The target was a MarR-family DNA-binding transcriptional regulator from Actinomycetes, or possibly one domain of it. Its binding site was a largely hydrophobic helical surface, bordered by a loop near the N terminus and a proline-rich tail. The structures and binding effects described here were all computed, not measured.

Target sequence: MNHPRRELDPVIHSPVRFSVVAALSGVEQAEFRFIRDTVEVSDSALSQHVAALEQAGYVKVTKGRAGRRAKTWLALTESGRRAFTHHLAVLNRIATEPPQPPPEP

Starting nanobody sequence: EVQLVESGGGLVQAGGSLRLSCAASGFTFSDAIMGWYRQAPGKQRVVVASIFMGVIFPYPDSVKGRFTISRDNAKNTVYLQMNSLKPEDTAVYYCAKRDWDDLSDWHWGQGTQVTVSS

Predicted structure:
């Protein structure tokens, strides 16, 4: 049996990308700036992380308008939702195997 | 140096509630996986709840619906709200920290005793 950490998805196993995916998992879609503010990063940092998630097939980026302003919407794909659920399960499995304290004399 | 200090344990009657606190220092709190673990006499230490950056990991069935983990990054504190307590919940409760980048590197508090009388 392989060590559980080998099952970790390196695209999702980033603090920022994990937080982005987690935030999107609870909604059908979210505006880019809402995710930016939720995960507390700059526009350029979020754009880079979203590009990596999009390239992996985990996030769909949709452009639209609200009045005269362009808006960017983010949503998890079905593949992204499955990958996040699996990643969380792997982390949880690792968490269930804590080191045991030494026996008391 | 990593320090985790639990408080809030005590004696409570079955059906009662307690709130445990774990004050953390010596690391970047917001980047850590924080968790609560318990060890009953003669038993192995087992997970009760875990949280990372606002994401709560699935609870074990034995506490699901009764226990809630939360964190306050401004206070560097993680909490465990324990409701509908049962005698089976009697244990020493430990706060634990793991680094996101090194999941094998565990840091533990000294524990707080919770005793639930029937």
């Amino acid at each position: 049996m392989n060590h559980p950490r080998r099952e970790l998805d390196p695209v999702i196993h980033s603090p920022v990308r994990f937080s982005v995916v987690a935030a999107l998992s609870g909604v059908e879609q979210a505006e880019f700036r809402f995710i930016r503010d939720t995960v507390e990063v700059s526009d350029s940092a979020l754009s880079q992380h979203v590009a990596a998630l999009e390239q992996a097939g985990y996030v769909k980026v949709t452009k639209g308008r609200a009045g005269r302003r362009a808006k960017t919407w983010l949503a998890l794909t079905e593949s992204g939702r499955r990958a996040f659920t699996h990643h969380l399960a792997v982390l949880n499995r690792i968490a269930t195997e804590p080191p045991q304290p030494p026996p008391e004399p | 140096e990593v320090q985790l200090v639990e408080s809030g344990g005590g004696l409570v009657q079955a059906g009662g509630s307690l709130r445990l606190s774990c004050a953390a220092s010596g690391f970047t709190f917001s980047d850590a996986i924080m968790g609560w673990y318990r060890q009953a006499p003669g038993k192995q230490r087992v997970v009760v709840a875990s949280i990372f950056m606002g994401v709560i990991f699935p609870y074990p069935d034995s506490v699901k619906g009764r226990f809630t983990i939360s964190r306050d990054n401004a206070k560097n504190t993680v909490y465990l709200q324990m409701n509908s307590l049962k005698p089976e919940d009697t244990a020493v409760y430990y706060c634990a920290k793991r680094d996101w980048d090194d999941l094998s590197d565990w840091h533990w508090g000294q524990g707080t005793q919770v005793t639930v009388s029937s």

Numbering ran sequentially along each chain. The binder's CDR2 lay across target P15, F18 and the helix bearing L88, L91 and N92. CDR3 set W100 against the target's H13 loop and reached target I94 and A95, while the framework followed the tail out to target P101.

The first mutant combined F to M at position 52 with G to L at position 54. Binder F52 had rested on target P15 and F18, while G54 had no lasting contact. The mutant ranked better and became the working design. M52 lay against target F18 and L91, and L54 reached target S19. A more flexible fit or the added surface could have helped, but the replacements were not tested apart.

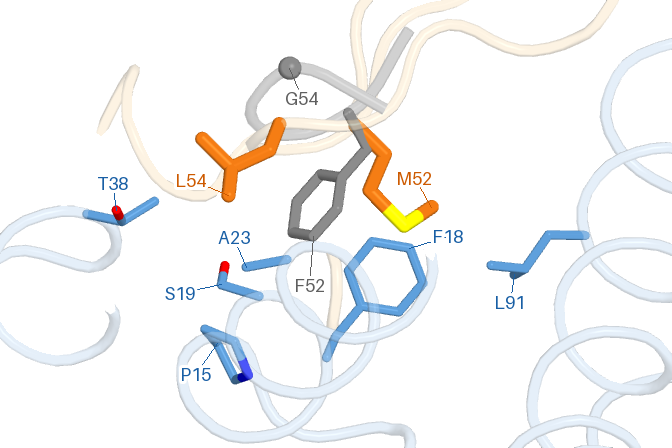
F to M at 52 and G to L at 54 near target F18, S19 and L91, with old side chains gray, new ones orange and target residues blue. Each close-up shows one of several predicted models, with close polar atoms joined by dashes; the discussion ignores those that don't recur across predictions.

Next came D to N at position 31, M to H at 52 and F to D at 57. D31 had grazed target P15, M52 had touched target F18 and L91, and F57 had covered target L88 and L91. The modelled interaction became far weaker, and no reliable pose emerged. Putting a carboxylate against leucines was a plausible cause, though the other replacements may have contributed.

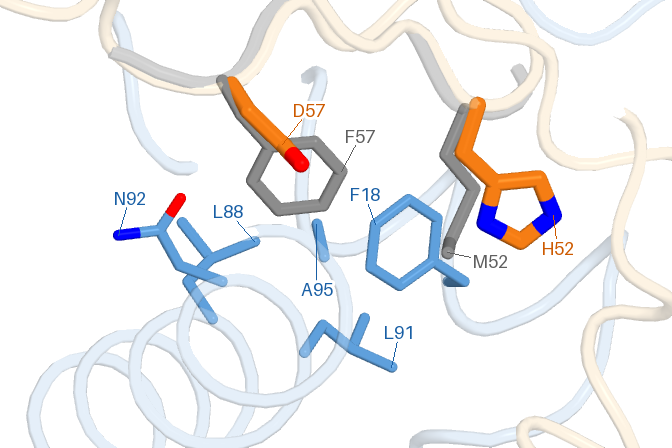
M to H at 52 and F to D at 57, overlaid on the earlier pose, near target F18, L88 and L91.

W to L at position 100 replaced a residue that hydrogen-bonded through its backbone to target H13 and lay against target H13, S14, P15 and F18. This ranked far worse. The binder could not be placed with confidence, suggesting that hydrophobicity alone could not substitute for the broad indole ring.

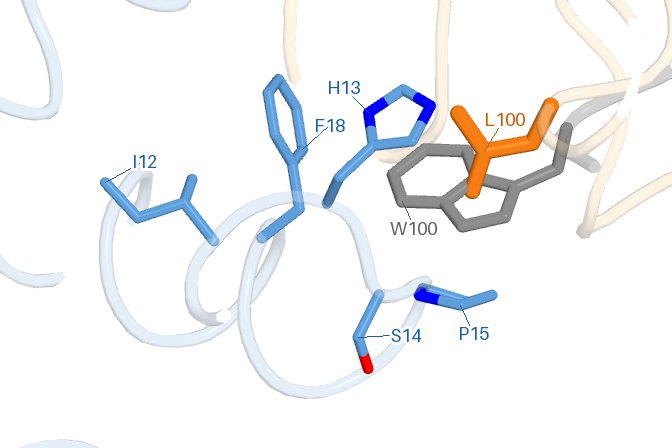
W to L at 100 beside target H13, P15 and F18.

Another mutant joined F to L at position 57, D to K at 101 and L to F at 103. On the target, F57 had touched L88 and L91, D101 had brushed R5, and L103 had met I94. The ranking hardly moved, so the working design stayed. F103 reached target R5, L8, H13 and I94, whereas L57 only skimmed the helix and K101 found no steady partner. Gains and losses may have cancelled.

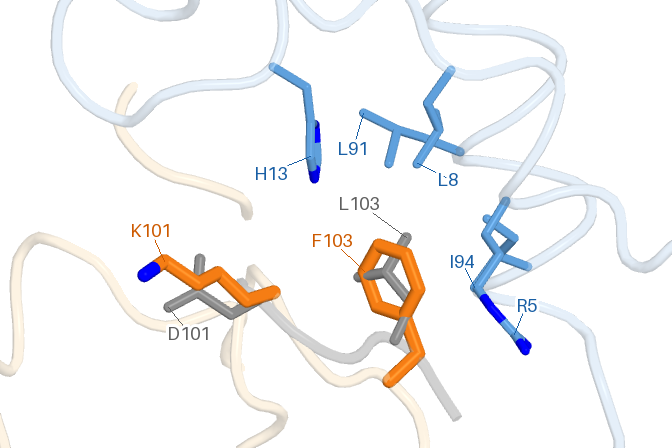
L to F at 103 and D to K at 101 near target R5, L8, H13 and I94.

W to Y at position 100 was paired with D to N at 102. The tryptophan had covered target H13 through P15 and F18, and the aspartate had just reached target R5. The pair was expected to be a far weaker binder, and its pose was uncertain. Loss of the indole seemed the likelier cause, given how little D102 had touched.

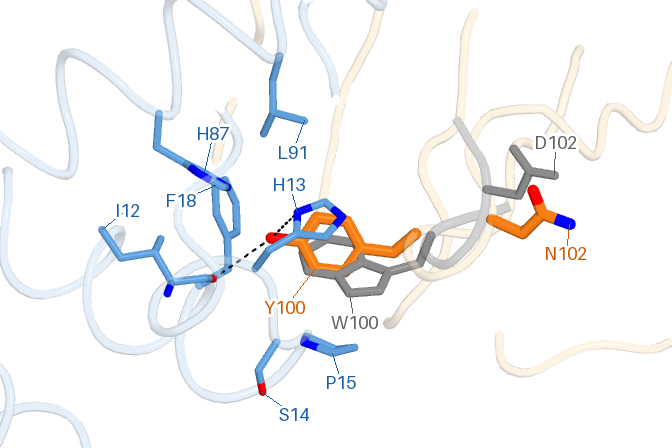
W to Y at 100 and D to N at 102, with target H13, P15, F18 and H87.

D to Y at position 101 removed a glancing contact with target R5. The modelled interaction was essentially unchanged, and the replacement was not kept. Y101 leaned on target P15, and binder D102 formed a salt bridge with target R5, but these additions brought no evident benefit.

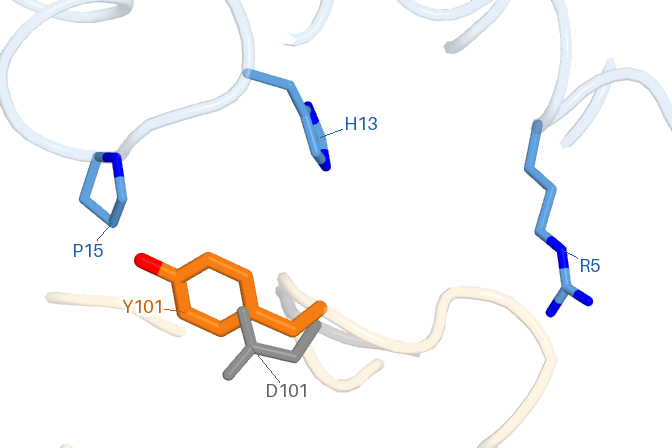
D to Y at 101 near target R5, H13 and P15.

W to F at position 106 shrank the ring that lay on target P98 and P99. The mutant ranked worse and gave no dependable pose. Prolines stack well on aromatic faces, and phenylalanine probably offered this pair too little surface.

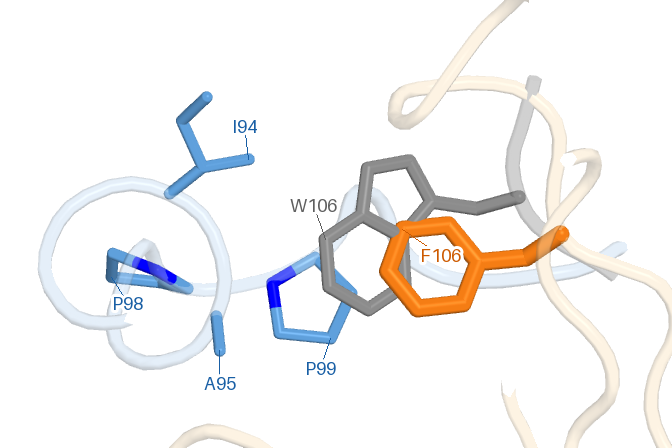
W to F at 106 beside target P98 and P99.

D to K at position 102 reversed a charge at the fringe of target R5. The modelled interaction weakened. K102 held no steady contact, and binder L54 left target S19, although binder R98 gained a hydrogen bond to the backbone of target I94. Repulsion between the lysine and target R5 was a reasonable explanation.

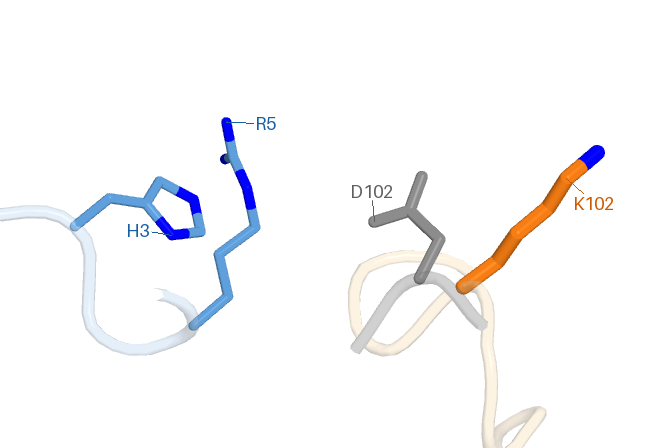
D to K at 102 near target H3 and R5.

With P to D at position 58, the binder gave up a proline that lightly touched target N92. It ranked worse. D58 made a backbone hydrogen bond to that asparagine, but amid other shifts binder Y37 lost target A95 and P98, and binder Q44 lost target Q100. The proline may have helped seat the framework against the tail.

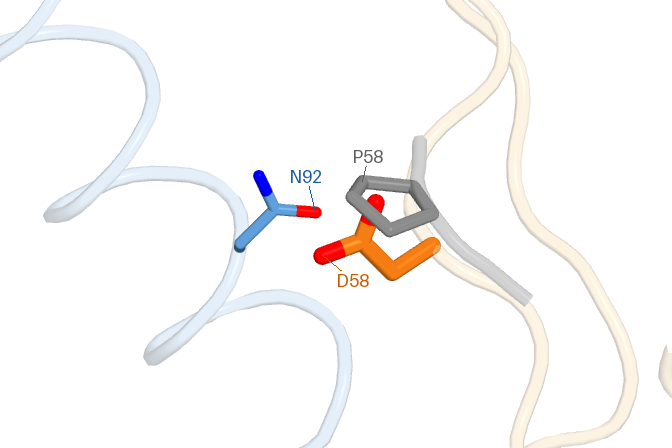
P to D at 58 beside target N92.

M to Q at position 53 changed a side chain resting on target P15 and F18. This mutant was expected to be a stronger binder and became the working design. Q53 stayed against target F18 and hydrogen-bonded to target S19 and the backbone of target P15. Similar in length to methionine, glutamine apparently preserved much of the packing while satisfying nearby polar groups.

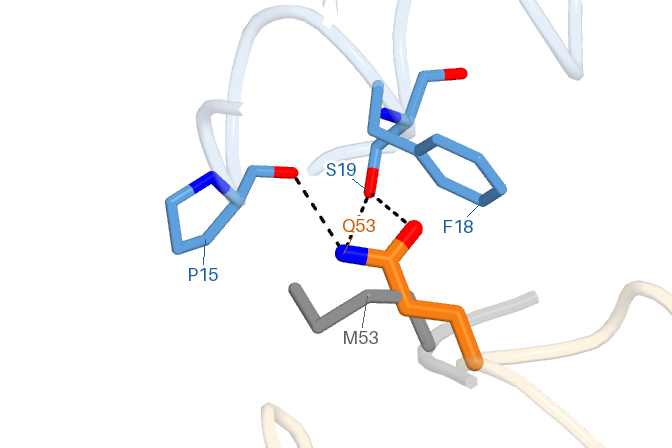
M to Q at 53 with target P15, F18 and S19.

W to Q at position 100 put the same amide where tryptophan had bonded to target H13 and covered target S14, P15 and F18. The ranking fell sharply, with no trustworthy pose. Glutamine can donate a hydrogen bond, but presumably could not replace the ring's packing.

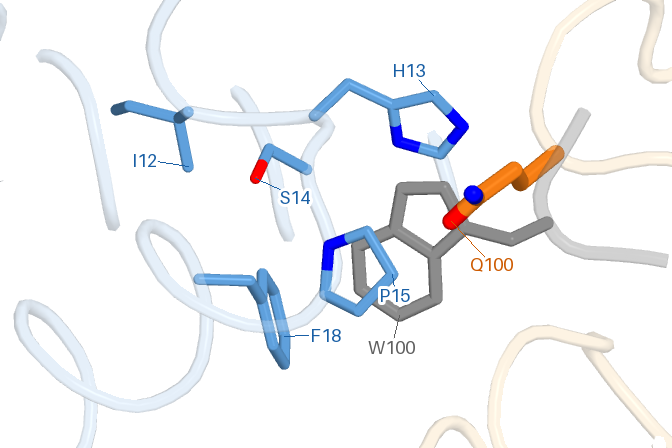
W to Q at 100 near target H13, S14, P15 and F18.

Q to M at position 53, P to I at 58 and W to Y at 100 were then combined. On the target, Q53 had bonded to P15 and S19, P58 had grazed N92, and W100 had held the H13 loop. The result ranked far worse and could not be reliably positioned. All of the replacements disturbed existing contacts, so none could take the blame alone.

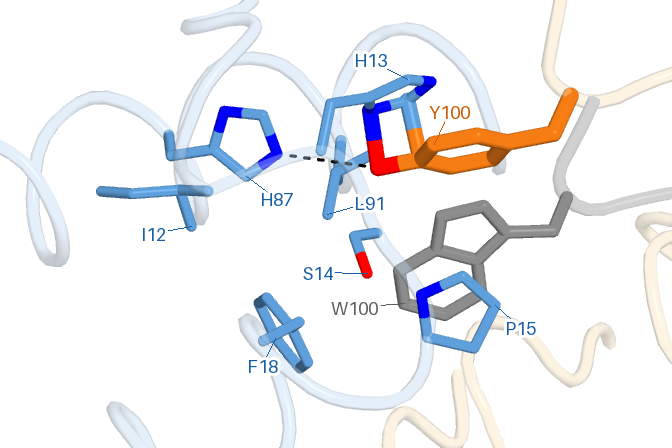
W to Y at 100 among target H13, P15, F18 and H87.

A related mutant carried M to I at position 52, Q to M at 53 and W to Y at 100. M52 had touched target F18 and L91, Q53 had bonded to target P15 and S19, and W100 to target H13. The modelled interaction got weaker. Y100 hydrogen-bonded to target H13 and H87 and kept target P15 and F18, but I52 missed target L91 and M53 lacked glutamine's bonds. Tyrosine could evidently occupy the site, although no mutant containing it matched the working design.

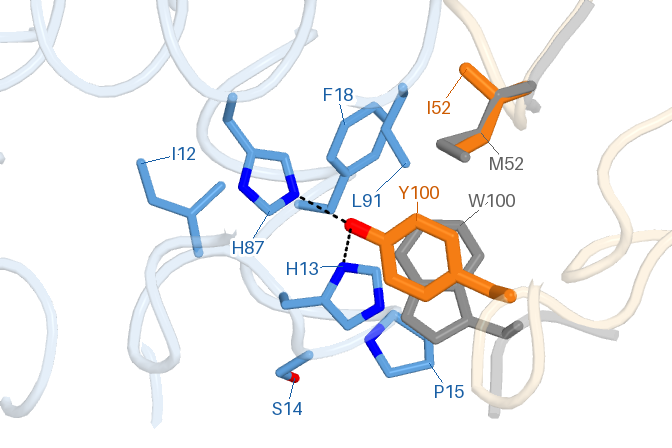
W to Y at 100 and M to I at 52 near target H13, F18, H87 and L91.

R to I at position 98 exchanged a long, charged side chain lying against target A95. The mutant ranked better and was carried forward as the working design. I98 kept that contact, while binder L103 gained target L91 and binder W106 gained target A95. A compact hydrophobic residue probably suited this nonpolar patch and let neighbouring CDR3 side chains settle closer.

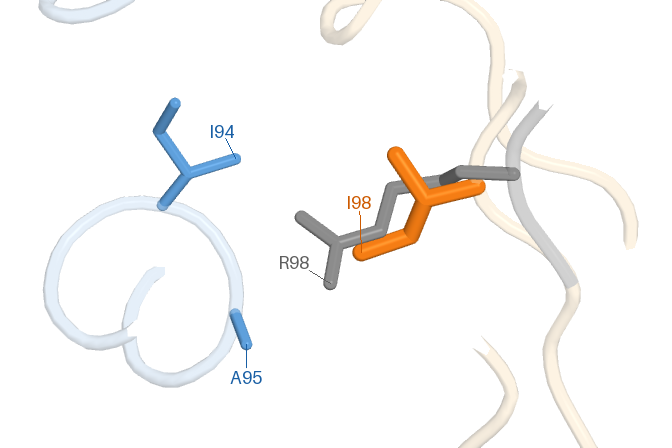
R to I at 98 beside target I94 and A95.

L to S at position 103 removed a leucine that by now touched target R5, L8, L91 and I94. The expectation was a much weaker binder, and no convincing pose was found. Serine was likely too small and polar to fill that mostly hydrophobic space.

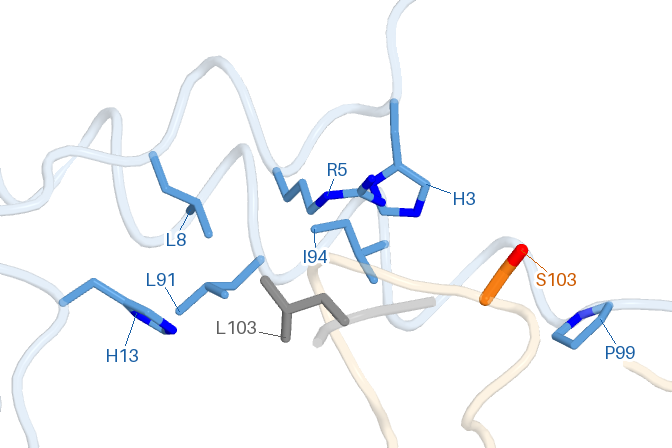
L to S at 103, overlaid on the earlier pose, near target R5, L8, L91 and I94.

W to R at position 100 introduced a charge where the indole had met target H13, S14, P15 and F18. It ranked far worse, leaving the binding geometry unresolved. Arginine has length and a flat tip, but apparently could not mimic a rigid aromatic surface.

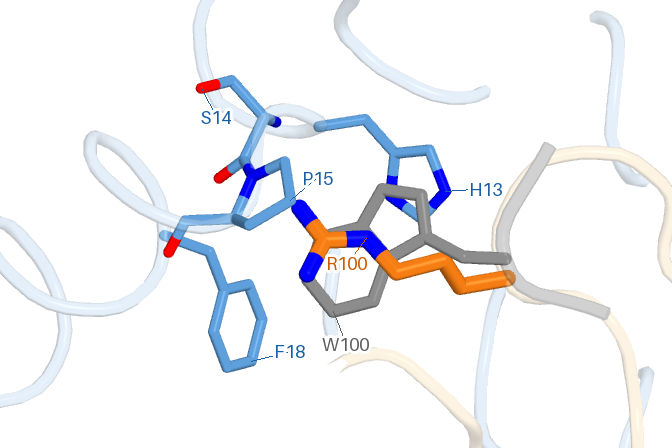
W to R at 100, overlaid on the earlier pose, with target H13, S14, P15 and F18.

A to S at position 32 came with M to A at 52 and Q to P at 53. A32 had no steady partner, M52 had touched target F18 and L91, and Q53 had touched target F18 while bonding to target P15 and S19. The modelled interaction grew stronger, making this the working design. S32 stayed out of contact, and A52 and P53 both met target F18. Binder I33 now reached target L91, and binder L54 gained target S19 and T38. A less bulky, stiffer CDR2 may have seated well enough to outweigh the lost hydrogen bonds, though no single replacement could be credited.

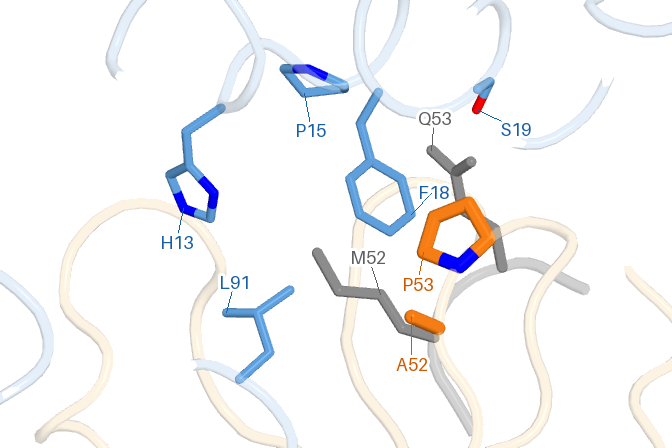
Q to P at 53 and M to A at 52 near target P15, F18, S19 and L91.

S to T at position 50 was combined with L to R at 54 and F to L at 57. On the target, S50 had brushed A95, L54 had nestled against S19, A23 and T38, and F57 had covered L88, L91 and N92. This mutant ranked far worse and had no credible pose. Leucine at 57 had appeared in a neutral mutant, so suspicion fell on the bulky, charged arginine, without proof.

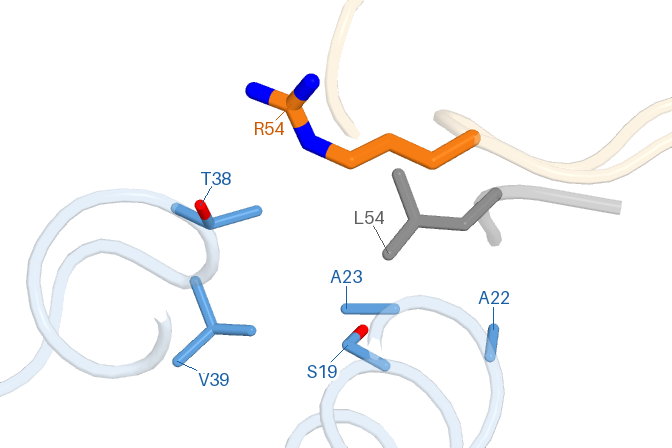
L to R at 54 near target S19, A23 and T38.

The best design overall therefore carried S32, A52, P53, L54 and I98. It ranked far better than the start, and its interface was predicted with confidence.

Final sequence: EVQLVESGGGLVQAGGSLRLSCAASGFTFSDSIMGWYRQAPGKQRVVVASIAPLVIFPYPDSVKGRFTISRDNAKNTVYLQMNSLKPEDTAVYYCAKIDWDDLSDWHWGQGTQVTVSS

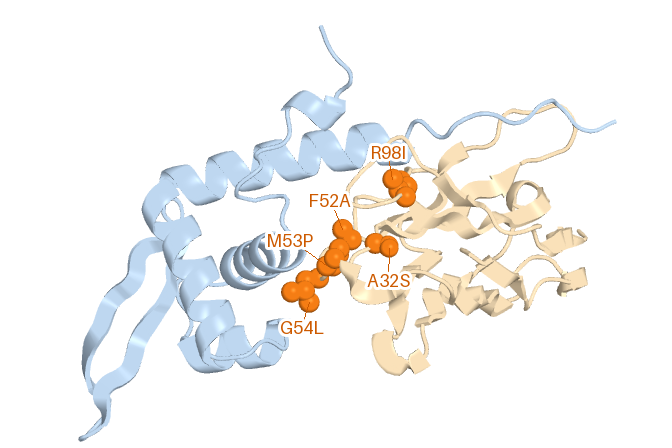
The whole final complex, with the target pale blue, the binder pale orange and side chains that differ from the start as orange spheres.

For this target, the predictions favored a broad hydrophobic face anchored by CDR3. They preferred tryptophan at binder position 100 against target H13, P15 and F18, and again at 106 against the tail prolines. Position 103 called for a substantial nonpolar side chain near target L8 and I94, and isoleucine suited position 98 better than arginine. In CDR2, the favored combination was compact A52 and P53 on target F18, L54 toward target S19, A23 and T38, and V55 and F57 around target L88. Framework Y37 and R45 supplied hydrogen bonds to target A95 and Q100, though neither was varied.

The predictions disfavored replacing either of those tryptophans, shrinking binder L103 to serine, and placing aspartate at 58 or lysine at 102. Charges at 54 or 57 also looked unfavorable, on the evidence of combined replacements only. Extra hydrogen bonds or salt bridges did not reliably improve the ranking, and close nonpolar packing appeared to be the better guide.